The target was a helix-turn-helix protein from Photorhabdus: MDRELLNLRQKLTSAQWSQIAKMSGTTTAYLNQIAHGFRRPSVSLSQRIEDATVAICPDMAIRKESLAFAPMRRVAK

The starting binder was a 118-residue nanobody: EVQLVESGGGLVQPGGSLRLSCTASGMIFNVIVTGWYRQAPGNQRELAATIVRDGNIFYADSVKGRFTISRDKNTVYLQMNSLKPEDTAVYYCHLAIYISSSTPRNYWGQGTQVTVSS

The predicted pose of the binder on its target:
Amino acid sequence: MDRELLNLRQKLTSAQWSQIAKMSGTTTAYLNQIAHGFRRPSVSLSQRIEDATVAICPDMAIRKESLAFAPMRRVAK
Amino acid sequence: EVQLVESGGGLVQPGGSLRLSCTASGMIFNVIVTGWYRQAPGNQRELAATIVRDGNIFYADSVKGRFTISRDKNTVYLQMNSLKPEDTAVYYCHLAIYISSSTPRNYWGQGTQVTVSS
């Protein structure tokens, strides 16, 4: 399922989203780019994002495989 | 199979201290995170402090500098200093482990009440 991270973002408060970015060692801007499909995170960042979602929103945690293998958004659109 | 038992809550005056403990019974392996959530009346449950698999510690901004999380084997502790009325909540222990190579399983304690009365 593409854009699971974007769907999660829509269910979280901005504070929770910021906490996920901070805990992952990235910025909210970069996390937004990942969520919208403009960037594919590294394996290590994907793991840190999974760990952060487990910590911040355990019932809605995102798996690293969902991030690493998600379809990328096409630049032409 | 895994059960978490919290203890150490209670009633304390502002500025006081409490130490929460959470002991896991059962087999613990492949820990992702372990930590403490809290829920005040009328609010959503929020993360207070957690230890991530790599040993890194994260605190919510509202408790940073006042709370200290630590772990010894199957027990996680939360030392709460300089307590404020805003810290009044039910505190829940949280443990997440992998039960397979990539499938997290969450465990929660029953909750322990912390009341900071002015």

The site was mostly helical, combining the target's nonpolar M23, V54, A55 and I56 with acidic E50 and D51, basic K22, and loop residues P58 and R63. All three binder CDRs and part of the framework met it. Residues are numbered sequentially along each chain, not by an antibody scheme. All structures and binding outcomes were computed, and none was checked by experiment.

## Variant 1: T34I

The CDR1 swap T34I was predicted to be neutral, so the parent sequence, meaning the best design so far, stayed unchanged. Neither side chain made steady contact with the target. Binder H94 and P104 gained packing against target V54, to no evident advantage.

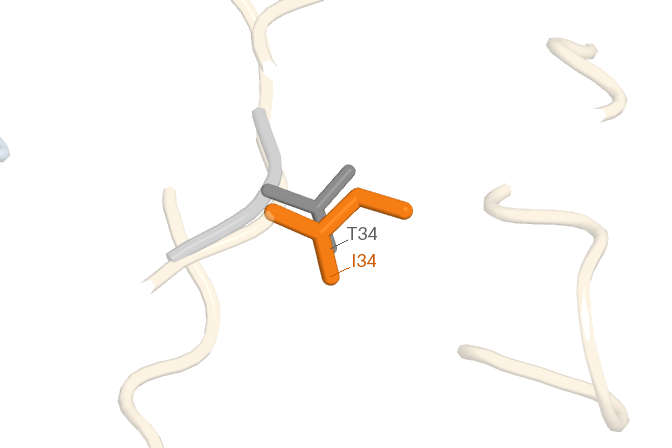
Close-up of T34I, with the old side chain gray and the new one orange; target residues, blue in close-ups, are too distant to appear. Only one of the repeated predictions is pictured each time, with dashes for its possible hydrogen bonds; the description keeps to bonds found in a majority of the models.

## Variant 2: I32N

With I32N, also in CDR1, the nanobody was predicted to bind worse. Isoleucine had rested against target D51 and V54, whereas asparagine only grazed D51. A polar amide was probably a poor substitute for that nonpolar packing.

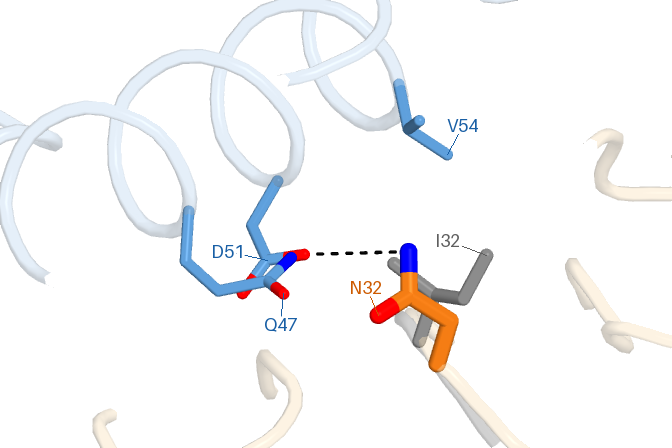
I32N beside target Q47, D51 and V54.

## Variant 3: F58K

F58K in CDR2 was predicted to be deleterious. The ring had lain against target Q19, K22 and M23. Lysine kept Q19 and M23 but lost K22, plausibly because it lacked the ring's broad face and shared K22's positive charge.

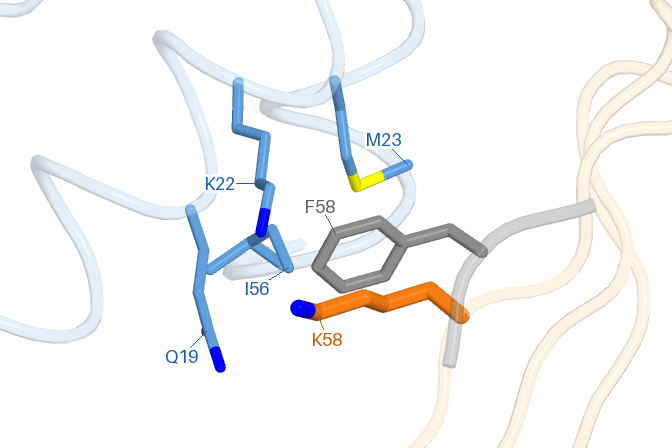
F58K with target Q19, K22, M23 and I56.

## Variant 4: Y98N

The CDR3 swap Y98N was predicted to be beneficial and entered the parent sequence. Tyrosine had hydrogen-bonded to target Q47 and E50, while asparagine made no lasting contact. These contacts did not explain the gain.

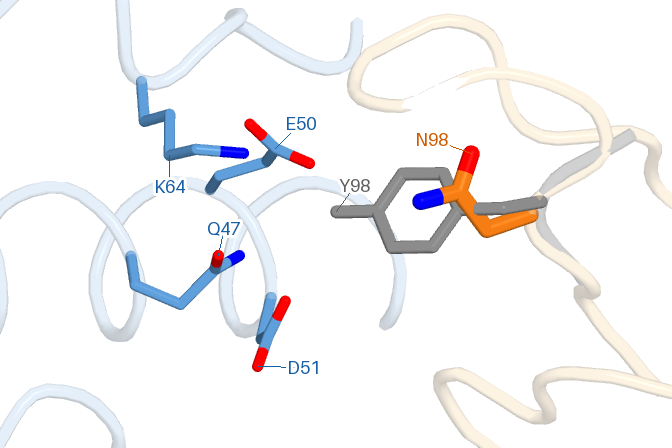
Y98N near target Q47, E50, D51 and K64.

## Variant 5: F58E

The F58E variant was predicted to bind worse than the new parent sequence. Glutamate kept contact with target M23 and added a salt bridge to target K22. With both charges now disfavored here, the ring's shape seemed to matter more than charge pairing.

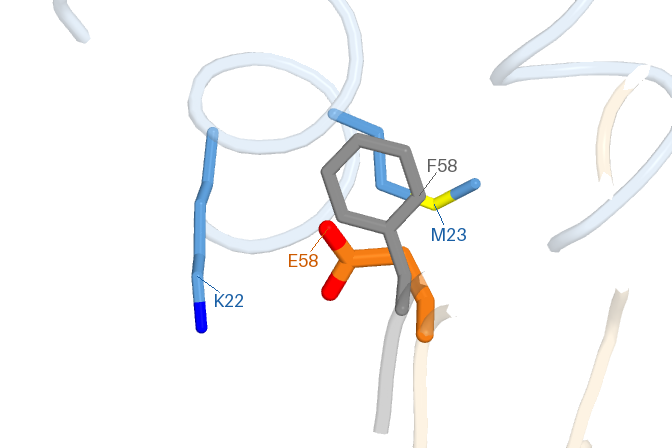
F58E with target K22 and M23.

## Variant 6: I32R

I32R was predicted to be strongly deleterious. Arginine formed salt bridges with target E50 and D51 but gave up isoleucine's packing on D51 and V54, and binder V52 also lost contact with target D51. Burying charged groups costs them their bound water, so the bridges may not have repaid the lost fit.

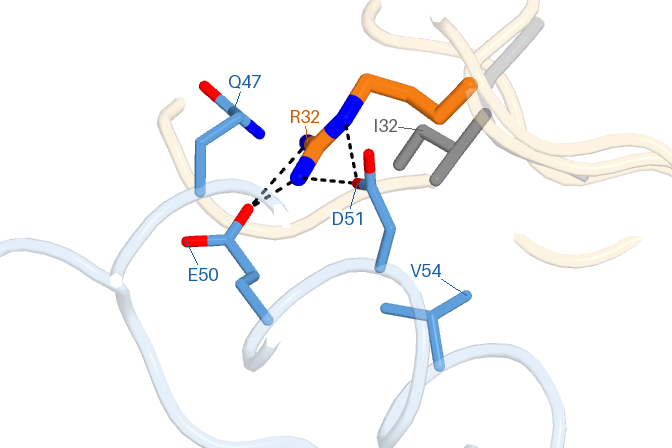
I32R with target Q47, E50, D51 and V54.

## Variant 7: P104I

P104I in CDR3 gave a design predicted to bind better, and it was carried forward. Proline had only brushed target V54. Isoleucine packed against both V54 and R63, and binder N98 gained a hydrogen bond to target R63. The longer reach, or a freer backbone, probably helped the loop settle there.

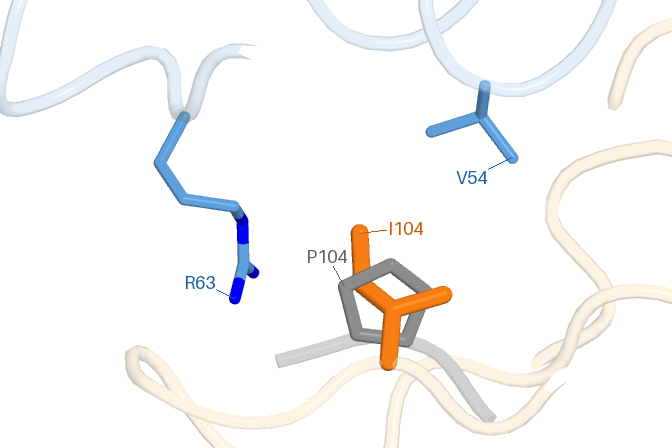
P104I beside target V54 and R63.

## Variant 8: V52T

V52T in CDR2 was predicted to be neutral and was not kept. Threonine resembles valine in shape and likewise lay against target D51. Elsewhere, binder V33 gained packing on that aspartate, but binder D54 brought a like charge near it, and binder H94 and I104 lost target P58 and V54, respectively.

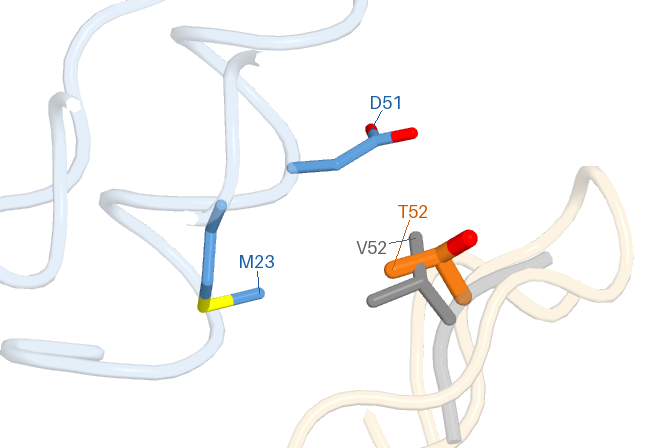
V52T with target M23 and D51.

## Variant 9: I32R/T103D/N106F

The combination I32R/T103D/N106F was predicted to bind far worse. Previously, I32 had packed against target D51 and V54, while in CDR3, T103 had skimmed target R63, and N106 target V54 and P58. The new complex could not be modelled reliably. I32R was a likely contributor, given its earlier result alone, but the swaps could not be separated.

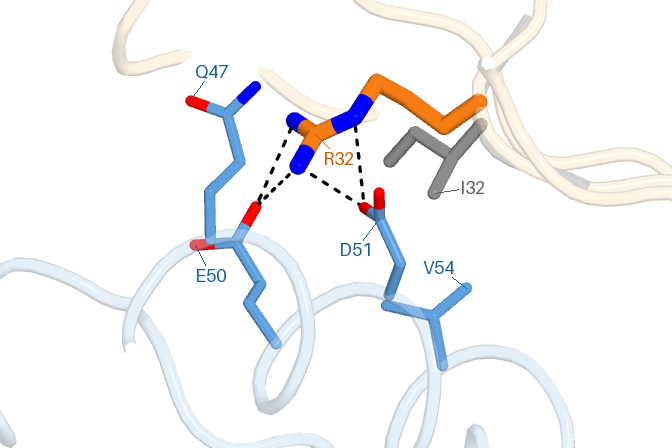
The I32R swap with target Q47, E50, D51 and V54.

## Variant 10: V52P/S102T/I104L

Together, V52P/S102T/I104L were predicted to be beneficial, and all three joined the parent sequence. Position 52 shifted its packing from target D51 to M23, a more natural partner for a nonpolar ring. Position 102 stayed in marginal contact with target R63, while L104 kept R63 but lost target V54.

Binder T50 gained packing on target M23 and A55, and binder V33 on target D51, although binder H94 left target P58. Closer seating of CDR1 and CDR2 may have helped, but no single swap could be credited.

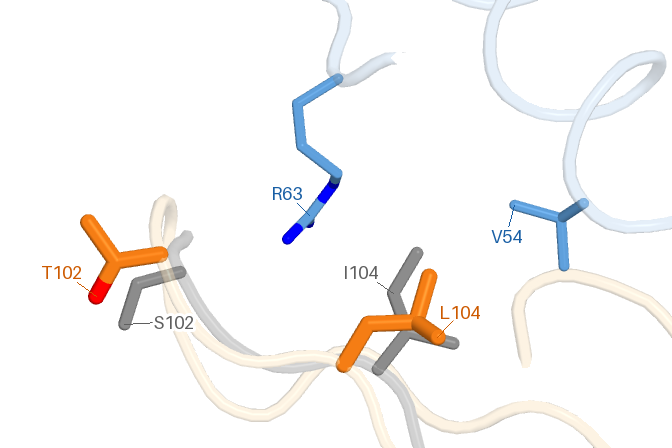
I104L and S102T with target V54 and R63.

## Variant 11: P52F/R53I/L104F

P52F/R53I/L104F was predicted to be highly deleterious. Both rings made wider contacts, F52 with target M23, D51 and A55, and F104 with target E50, V54, A61 and R63. However, I53 in CDR2 made no steady contact where arginine had formed salt bridges with target E50 and D51, and binder I32 and V33 lost D51 too. These losses may have outweighed the added packing, though no swap was tested alone.

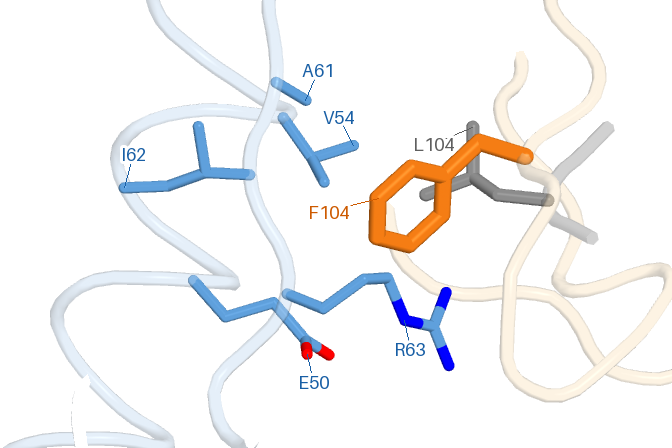
L104F among target E50, V54, A61, I62 and R63.

## Variant 12: V33N/R53Y/N106I

With V33N/R53Y/N106I, the design was predicted to bind much worse. The swaps removed a CDR1 valine that had packed on target D51 and A55, the salt-bridging arginine, and a lightly engaged asparagine. No trustworthy placement of the binder emerged, so the new contacts were unknown and the blame could not be divided.

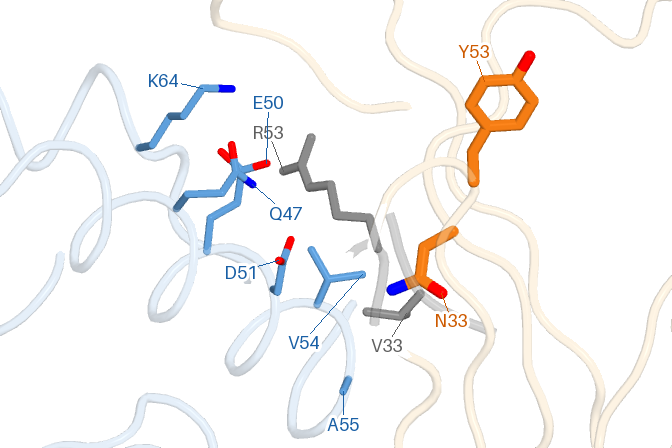
V33N and R53Y with target Q47, E50, D51, V54, A55 and K64.

## Variant 13: N106P

N106P was predicted to be strongly deleterious. Asparagine had only grazed target V54 and P58, and proline held no steady contact. Yet contacts shifted in other loops: binder I32 lost target V54, V33 traded target A55 for V54, and P52 lost target M23. Proline restricts the backbone and lacks an amide hydrogen, so it may have reshaped CDR3 and tilted the binder.

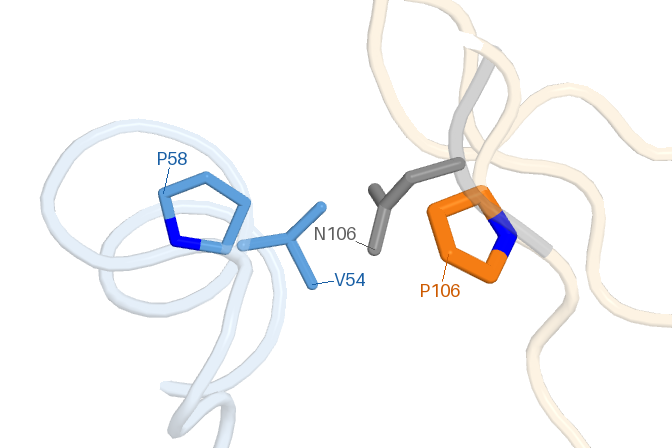
N106P near target V54 and P58.

## Variant 14: F58L

The F58L variant was predicted to bind far worse. Leucine still met target Q19 and M23 but not K22, and the salt bridge from binder framework residue D61 to K22 disappeared. Hydrophobicity alone was apparently insufficient, and the ring may have helped position that lysine.

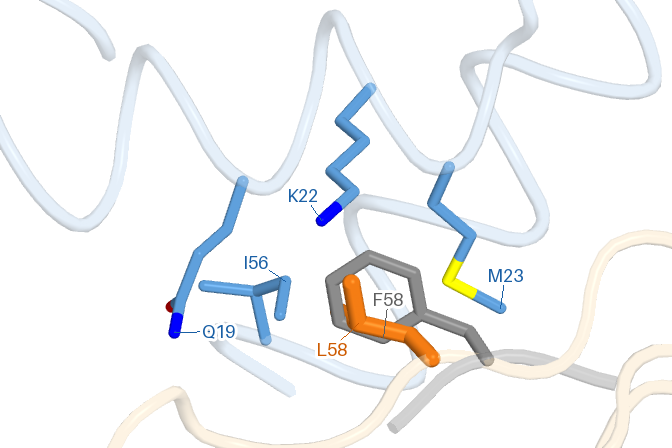
F58L with target Q19, K22, M23 and I56.

## Variant 15: I32Y/V33R/F58M

I32Y/V33R/F58M was predicted to be severely deleterious. Y32 lost isoleucine's contacts, and M58 retained only target M23. R33 formed salt bridges with target E50 and D51 and packed on V54, while binder R53 lost its packing on target D51, and binder T50 and P52 left target M23. The new charge pairs apparently could not offset the combined disruption.

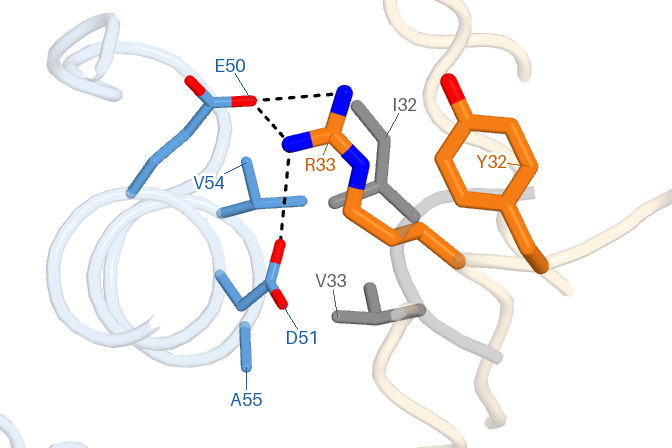
V33R and I32Y with target E50, D51, V54 and A55.

## Variant 16: L104I

Restoring isoleucine with L104I was predicted to be neutral, so leucine stayed. Both isomers packed against target R63. This suggested that variant 10 owed its gain more to V52P, S102T or both than to I104L.

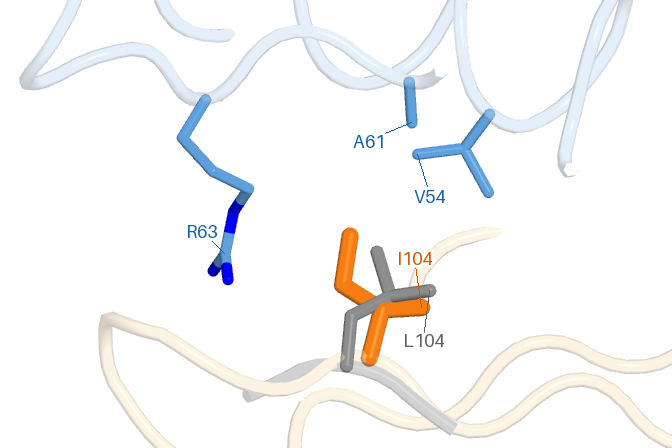
L104I with target V54, A61 and R63.

## What the predictions favored

The best design was variant 10, carrying V52P/Y98N/S102T/P104L relative to the start: EVQLVESGGGLVQPGGSLRLSCTASGMIFNVIVTGWYRQAPGNQRELAATIPRDGNIFYADSVKGRFTISRDKNTVYLQMNSLKPEDTAVYYCHLAINISSTTLRNYWGQGTQVTVSS

It was predicted to bind far better than the starting nanobody, with a confidently modelled interface.

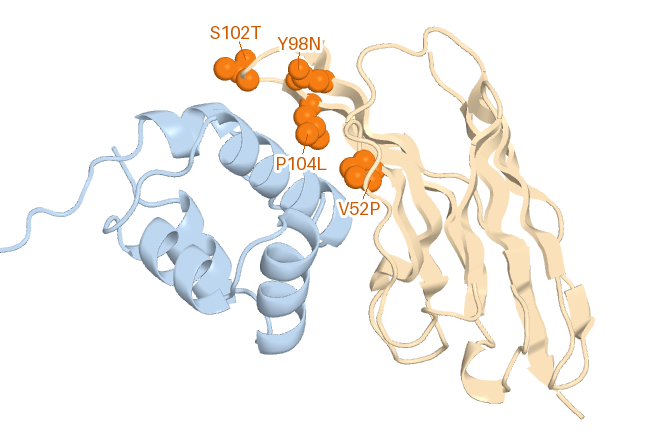
The final complex, with the target pale blue, the binder pale orange and side chains that differ from the start as orange spheres.

The predictions favored aromatic F58 across target Q19, K22 and M23, and branched, nonpolar I32 against target D51 and V54. Compact V33, T50 and P52 covered target D51, A55 and M23 between them. R53 paired with target E50 and D51, although it was never swapped alone. In the framework, which was not varied, D61 paired with target K22, and Y37, L47 and W108 met target A55, I56 and P58.

In CDR3, the predictions preferred asparagine to tyrosine at 98, and leucine or isoleucine at 104. Both positions engaged target R63, as did the backbone of binder S100 and S101. The changes to avoid were polar or charged side chains at 32, loss of the ring at 58, proline at 106, and new salt bridges gained at the expense of existing packing.